Client: Which surface of the target does this nanobody cover?

Consultant: It covers a mostly helical face in the N-terminal half of a bacterial addiction module antidote protein, where nonpolar side chains lie among polar and charged ones. All the structures and binding outcomes here are computed, not measured.

Client: The target sequence is: MNIKKILKNTGDYKANLFRRIQNPCFSKIYLETAFEEYQKDGDTKPLLLAMRDVAEAQGGIGKLAKKTSINRQHLYDVLANKHNPKLDNWLNILSALGFKIKLERATN

The starting nanobody, numbered sequentially rather than by an antibody scheme, is: EVQLVESGGGVVQPGGSLRLSCAASGSSIDLYNMYWYRQAAGIERELIATIYIEGKIKYVDSVKGRFTISRDNSENTMYLQMNSLRAEDTGLYYCAALRFLGGVVSFYWGQGTLVTVSS

Predicted structure:
């Protein structure tokens, strides 16, 4: 089955995703999944873009910049994977998106 | 990633009913557009029913009114209720799942469950 043919059957996935991310339970599952994928492959780009998706659904990067006191252009660059953010920025952004971090012990 | 396992296929007479299940593991089906496809012998797999992440449902004309797609997020399972079955409904039935996550498109297939409609 050709992926382009499959994608034609998806409808307006992005618009539907945007509406779903506004739900707090869905956005939690969405970001948790992005972190799990990062733990498997080490690729920060999908994780940062997933955070961008949540930021856009919550009113945009400009609103997030005000909440975090991070320069707007810098925040845009970080969420577009142009810079690897420092730990303080990661924590600040997650807090501003409405998330609290808890550690879970890894299972073998 | 998500693993998909179909069940509920079998042999049934014309006019009968079957309920297919697609049990998912490894990820919440809430993140996915979910699909049922079927494949008759010698024919390409064809999409027959869709349930989108926002809950909208679509069917192809040949099954509309006879088949009902649903999902139960608490059981992480999608269903296909098939009523008024016909000989032409015979084939392998596959569930499938599509997710966008941070710009990455992922698509997963189950292994299929056989439905045979015969006298």
């Amino acid at each position: 089955m050709n992926i382009k043919k499959i994608l034609k059957n998806t409808g307006d996935y992005k618009a539907n995703l945007f509406r779903r991310i506004q739900n707090p339970c869905f956005s939690k599952i969405y970001l948790e999944t992005a972190f799990e994928e990062y733990q498997k492959d080490g690729d920060t780009k999908p994780l940062l873009l997933a955070m961008r998706d949540v930021a856009e659904a919550q009113g945009g990067i400009g609103k997030l910049a005000k909440k975090t006191s991070i320069n707007r252009q810098h925040l845009y660059d970080v969420l577009a994977n142009k810079h690897n953010p420092k730990l303080d920025n990661w924590l600040n952004i997650l807090s501003a998106l409405g998330f609290k971090i808890k550690l879970e012990r890894a299972t073998n | 990633e998500v693993q998909l396992v179909e069940s509920g296929g079998g042999v049934v007479q014309p006019g009968g009913s079957l309920r297919l299940s697609c049990a998912a593991s490894g990820s919440s089906i809430d993140l996915y557009n979910m699909y049922w496809y079927r494949q008759a012998a010698g024919i390409e797999r064809e999409l027959i029913a869709t349930i989108y992440i926002e809950g909208k449902i679509k069917y192809v004309d040949s099954v509309k009114g006879r088949f009902t797609i649903s999902r139960d997020n608490s059981e992480n399972t999608m269903y296909l209720q098939m009523n008024s079955l016909r000989a032409e409904d015979t084939g392998l039935y596959y569930c499938a799942a599509l997710r966008f996550l941070g710009g990455v498109v992922s698509f997963y297939w189950g292994q299929g469950t056989l439905v045979t409609v015969s006298s």

The first trial is D30→S, in the binder's CDR1. What happens?

Consultant: D30 forms a salt bridge with target R20 and rests against F26. With serine, predicted binding is about the same. S30 only grazes target F26 and I29, so the salt bridge seems to contribute little. The start remains the best design so far.

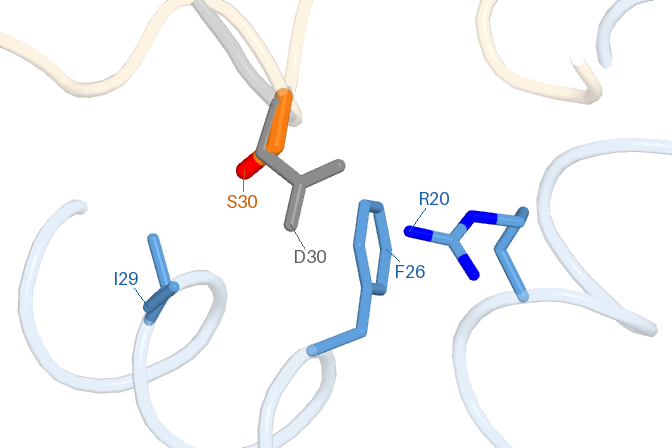
D30→S beside target R20, F26 and I29, with the old side chain gray, the new one orange and target residues blue. Each close-up shows one of several predicted models, with close polar atoms joined by dashes; a bond that most other predictions lack is treated as absent in the text.

Client: What about E54→N, in CDR2?

Consultant: E54 hydrogen-bonds to target N16 and lies against both N16 and R20. The change leaves predicted binding much as it was. Asparagine keeps the bond to N16, while both it and binder I53 lose their packing against R20, which appears dispensable here.

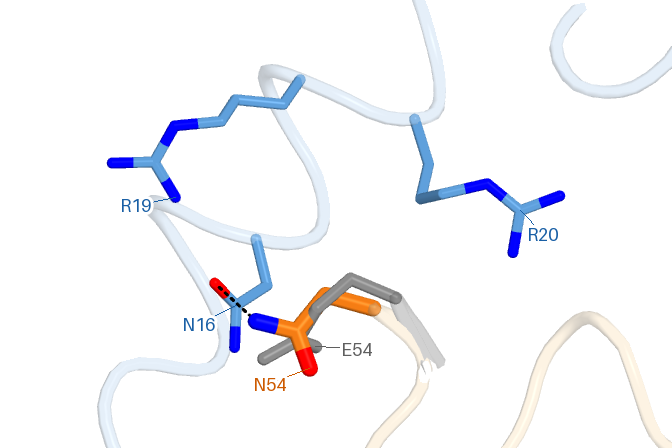
E54→N with target N16, R19 and R20.

Client: And E54→S, replacing that same glutamate beside target N16 and R20?

Consultant: Predicted binding holds level. Serine still touches N16 but makes no hydrogen bond, and binder I53 again stops packing against R20. Apparently the bond to N16 is not essential either.

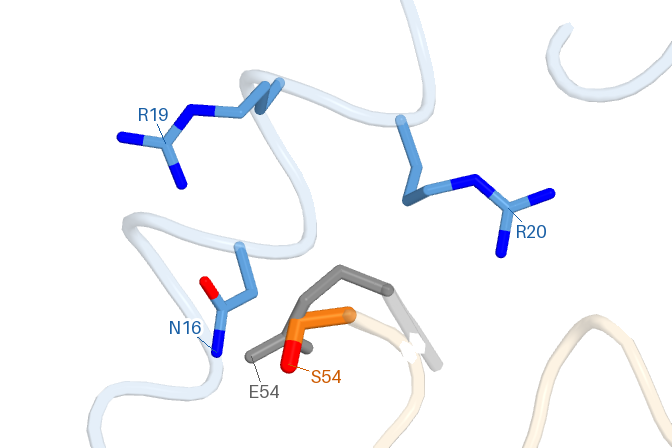
E54→S with target N16, R19 and R20.

Client: How does L31→I fare in CDR1?

Consultant: L31 nestles among target F26, I29, Y30 and T33, and its backbone hydrogen-bonds to Y13. There is no real difference in predicted binding. Isoleucine keeps all those contacts, although binder D30 trades R20 and F26 for I29, and binder F100 loses a backbone bond to Y13. An aliphatic side chain of equal size probably serves this greasy patch equally well.

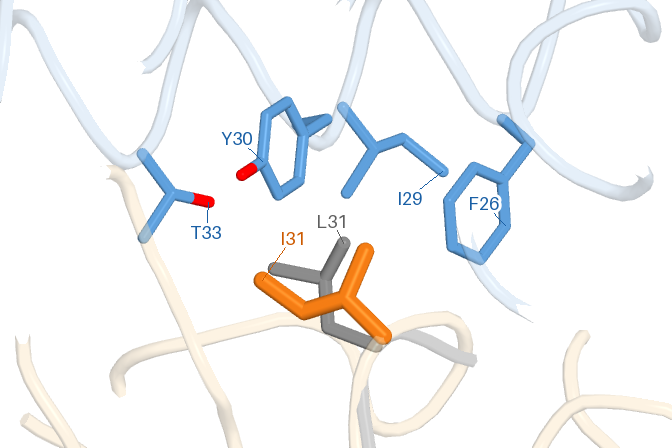
L31→I among target F26, I29, Y30 and T33.

Client: What does L101→Y do in CDR3?

Consultant: L101 lies along a target helix, touching Y30, T33 and A34. Predicted binding is weaker with tyrosine. The ring keeps A34 and reaches P46, but leaves Y30 and T33. Within the binder loop, F100 and G102 lose their backbone bonds to the target, and V104 loses its contact with P46. The bulkier side chain likely displaces the loop.

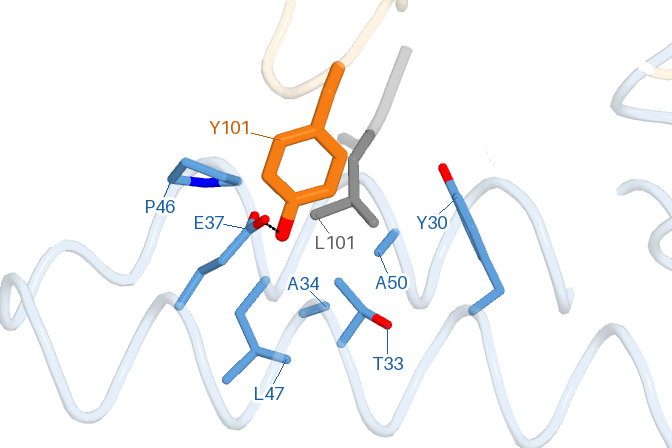
L101→Y near target Y30, T33, A34 and P46.

Client: Suppose the change is L31→F, at the leucine touching target F26, I29, Y30 and T33?

Consultant: That gives weaker predicted binding. Phenylalanine leaves T33 and extends to target L17, R20 and I21. It touches more residues, so the contacts alone do not explain the result; perhaps the rigid ring fits awkwardly.

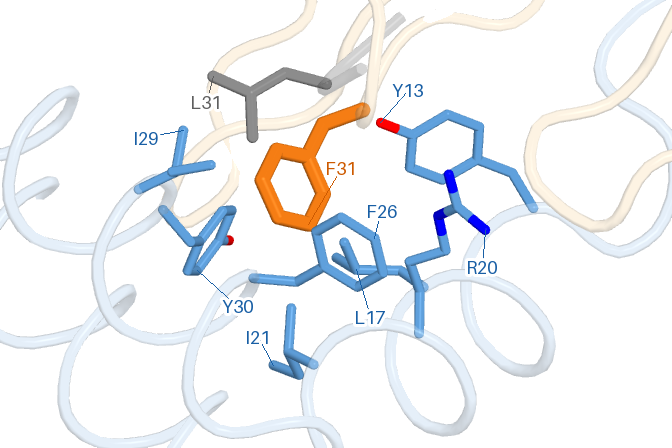
L31→F among target L17, R20, I21, F26, I29 and Y30.

Client: And L31→V, against the same patch?

Consultant: Predicted binding is essentially unchanged. Valine keeps target F26, I29 and Y30 but falls short of T33. Elsewhere, binder D30 loses its salt bridge and N33 its bond to target T10, while binder Y35 gains contact with T10. These small shifts may balance out.

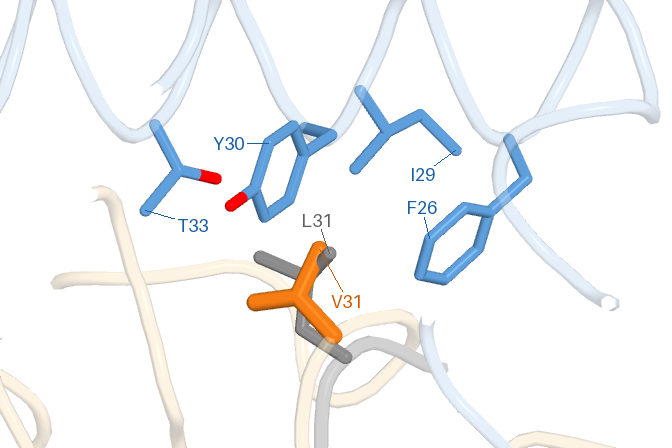
L31→V among target F26, I29, Y30 and T33.

Client: What comes of F107→Y, in CDR3?

Consultant: F107 leans on target I6. Adding the hydroxyl makes no appreciable difference to predicted binding. Tyrosine keeps that contact, and binder Y37, in the framework, gains a hydrogen bond to target N9. Either ring seems able to cover I6.

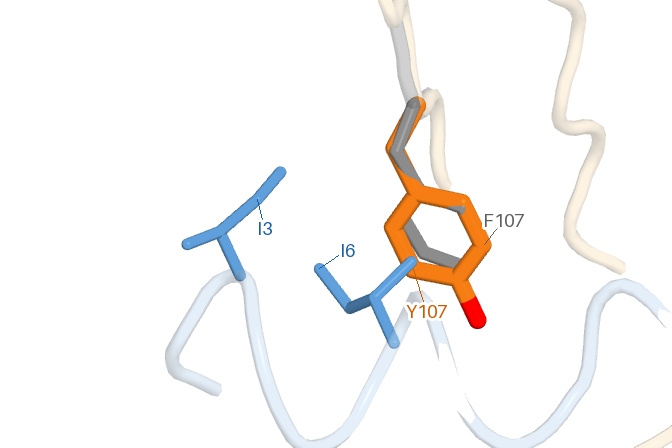
F107→Y beside target I3 and I6.

Client: How about E54→Q, back at the glutamate that meets target N16 and R20?

Consultant: Predicted binding stays about where it was. Glutamine keeps the hydrogen bond to N16 and gives up the contact with R20. Together with asparagine and serine, it suggests that this design does not need a negative charge here.

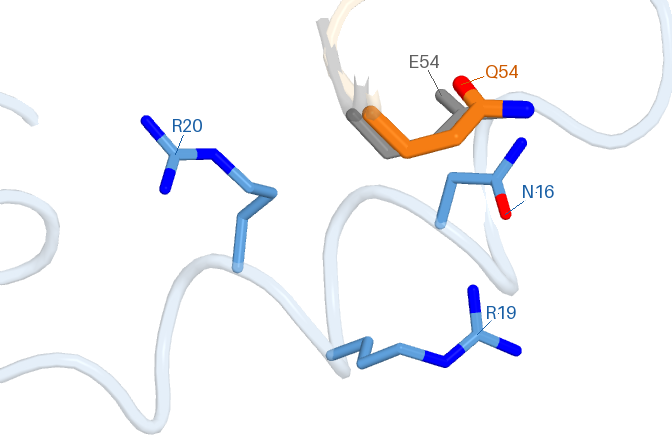
E54→Q with target N16, R19 and R20.

Client: What is the effect of R99→H, in CDR3?

Consultant: R99 makes a salt bridge with target E37. Histidine makes predicted binding weaker. It merely brushes target Y13, and the bridge is gone, though binder L101 now touches E37. Being shorter and mostly uncharged, histidine probably cannot replace arginine as a partner for the carboxylate.

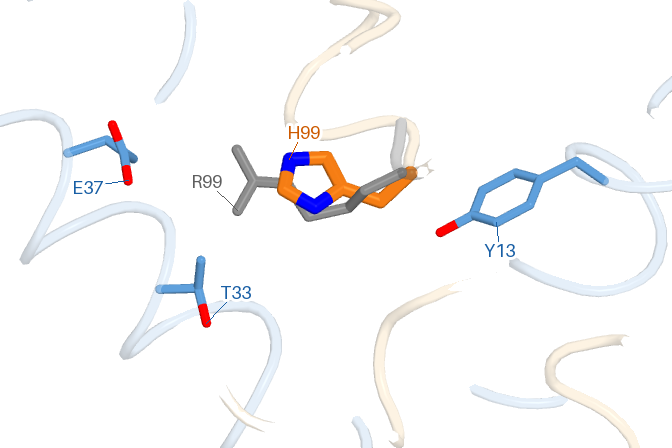
R99→H near target Y13, T33 and E37.

Client: And E54→K, again at the contact with target N16 and R20?

Consultant: Predicted binding is far weaker, and the binder cannot be placed reliably, so there are no new contacts to read. Since the neutral replacements are tolerated, the likely cause is repulsion between lysine and target R20, with R19 also nearby.

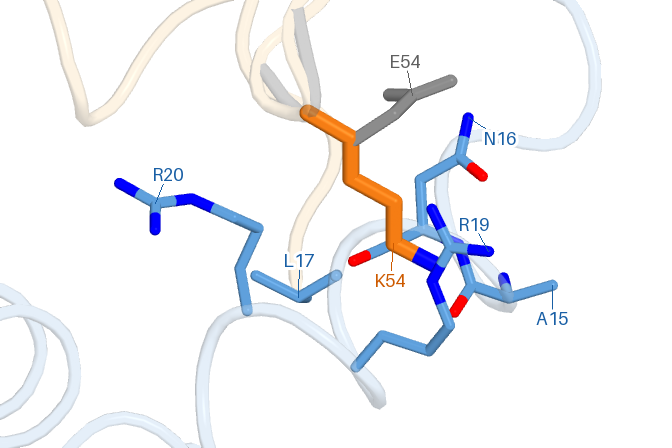
E54→K laid onto the earlier design's pose, near target N16, R19 and R20.

Client: What happens next door, with I53→L?

Consultant: I53 touches target Y13, N16, L17 and R20, and its backbone hydrogen-bonds to R20. The two isomers give similar predicted binding. Leucine loses N16 and the backbone bond but picks up F26, which looks like an even trade.

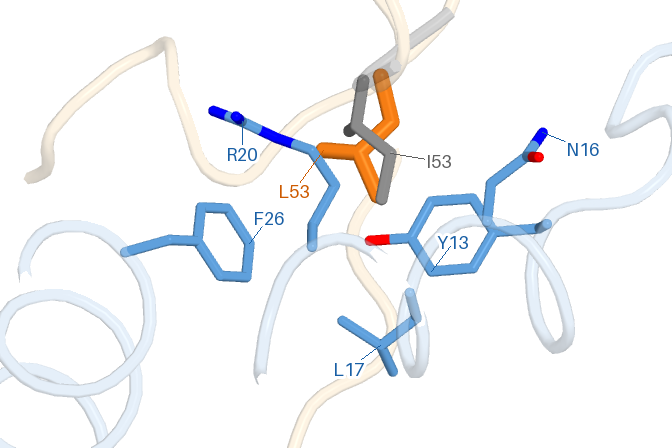
I53→L among target Y13, N16, L17, R20 and F26.

Client: What about R99→E, at the arginine paired with target E37?

Consultant: Predicted binding becomes much weaker, and no trustworthy arrangement of the complex emerges. Glutamate would set one negative charge against another, plausibly turning attraction into repulsion. That would explain why it costs more than histidine. No change has been carried forward up to this point.

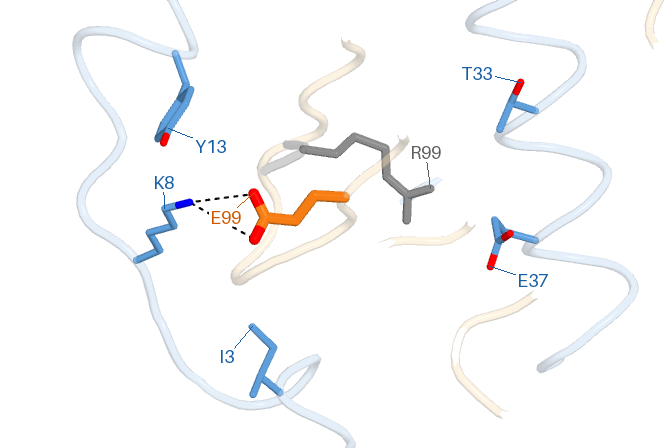
R99→E with target Y13, T33 and E37.

Client: How does N33→Y turn out, in CDR1?

Consultant: N33 hydrogen-bonds to the backbone of target T10 and touches Y13. With tyrosine, predicted binding is stronger, and this becomes the best design so far. Y33 lies against T10, Y13 and N16, hydrogen-bonding to N16 and the backbone of Y13. Binder Y35 and Y52 also gain bonds to T10. The ring probably fills space that asparagine leaves open, which together with the new bonds seems to outweigh losing binder D30's salt bridge and binder E1's backbone bond to target E37.

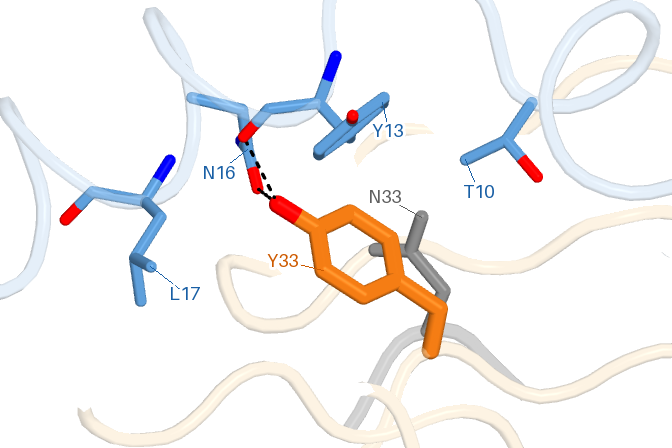
N33→Y beside target T10, Y13, N16 and L17.

Client: With Y33 in the binder, what does I53→T do?

Consultant: In this design, I53 rests against target R20 and F26. Predicted binding comes out stronger, so T53 is carried forward with Y33. Threonine keeps F26 and hydrogen-bonds to R20. Having both a methyl and a hydroxyl likely suits a site between an aromatic ring and a charged group.

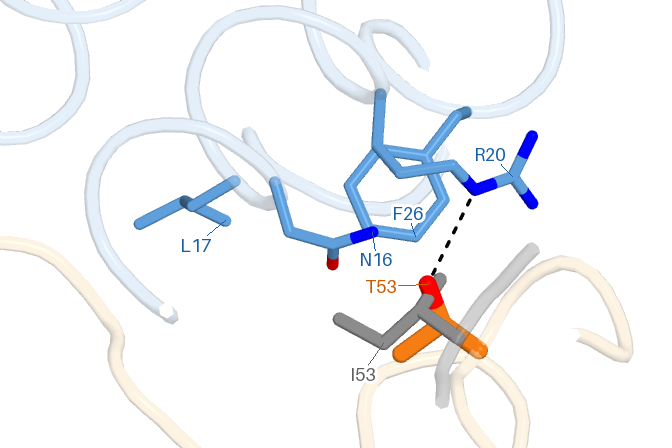
I53→T near target N16, L17, R20 and F26.

Client: And G102→Q, in CDR3?

Consultant: G102 hydrogen-bonds through its backbone to target Y30. Compared with the best design so far, predicted binding is far weaker, and glycine stays. There is no dependable model of the complex to inspect. The loop may need a backbone shape that glycine adopts easily, or there may be no room for glutamine.

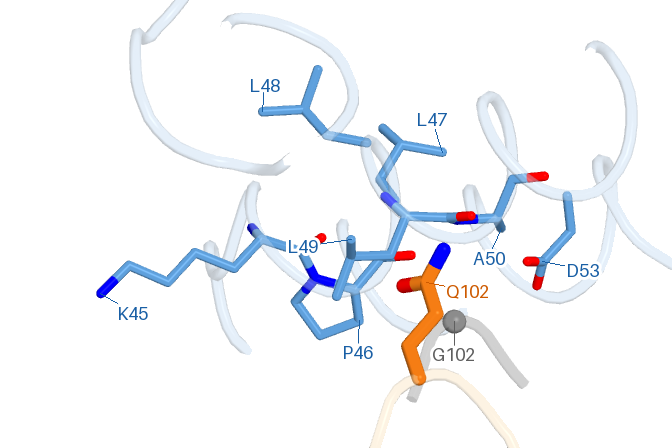
G102→Q laid onto the earlier design's pose, near target P46, L49, A50 and D53.

Client: What does L31→V do now that the binder carries Y33 and T53?

Consultant: L31 still contacts target F26, I29, Y30 and T33. This time predicted binding is weaker, so leucine is kept. Valine reaches only F26 and I29, whereas in the starting design it also holds Y30. The intervening changes may seat CDR1 differently, making leucine's extra reach matter.

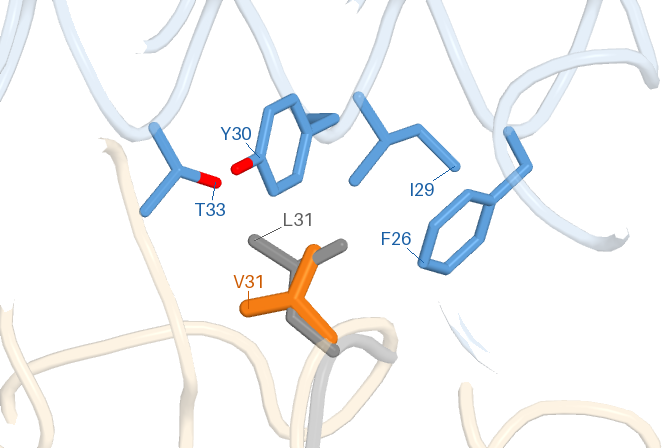
L31→V among target F26, I29, Y30 and T33.

Client: How does F100→I fare, in CDR3?

Consultant: In the best design so far, F100 touches target L7 and Y13. Isoleucine gives stronger predicted binding and is kept. It holds on to Y13 and exchanges L7 for L17. A compact, branched side chain may fit that side of the helix better than a flat ring.

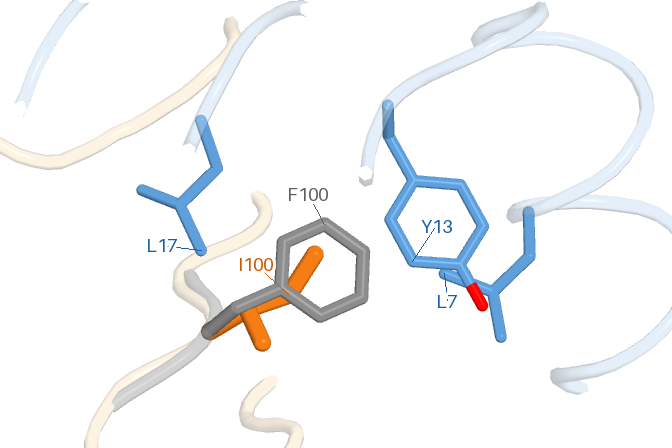
F100→I beside target L7, Y13 and L17.

Client: Which design is best overall?

Consultant: It is the one combining N33→Y, I53→T and F100→I, whose predicted binding is far stronger than that of the start and whose interface is modelled with confidence. Its sequence is: EVQLVESGGGVVQPGGSLRLSCAASGSSIDLYYMYWYRQAAGIERELIATIYTEGKIKYVDSVKGRFTISRDNSENTMYLQMNSLRAEDTGLYYCAALRILGGVVSFYWGQGTLVTVSS

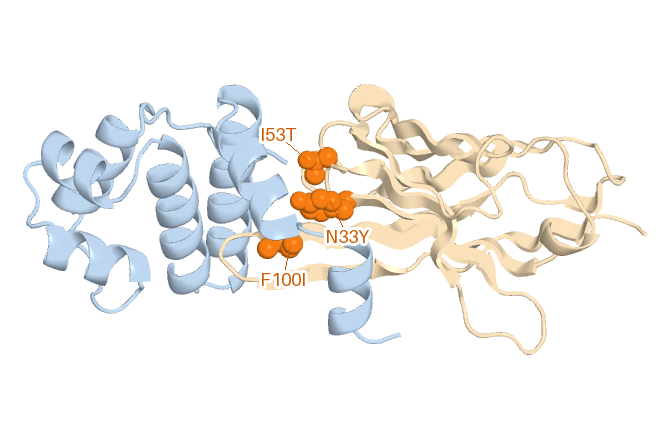
The whole final complex, with the target pale blue, the binder pale orange and the side chains that differ from the start as orange spheres.

Client: So what does this target want from a binder?

Consultant: The predictions favor a close fit along the target's stretch from T10 to R20. That means tyrosine at binder position 33, combining packing with hydrogen bonds; threonine at 53, between target R20 and F26; and isoleucine at 100, against target Y13 and L17. For the target's helical patch from F26 to A34, they favor leucines at binder positions 31 and 101, with glycine at 102 bonding to target Y30. Arginine at 99 supplies the partner for target E37.

There is more latitude at binder positions 30, 54 and 107, at least in the starting design. Serine is tolerated at 30, neutral polar residues at 54 and tyrosine at 107, although the retained E54 does form a salt bridge with target R20 in the final model.

The predictions argue against reversing the charge at binder position 54 or 99, and against histidine at 99. They also disfavor the aromatic rings tried at 31 and 101, glutamine at 102, and shortening 31 to valine once Y33 and T53 are in place.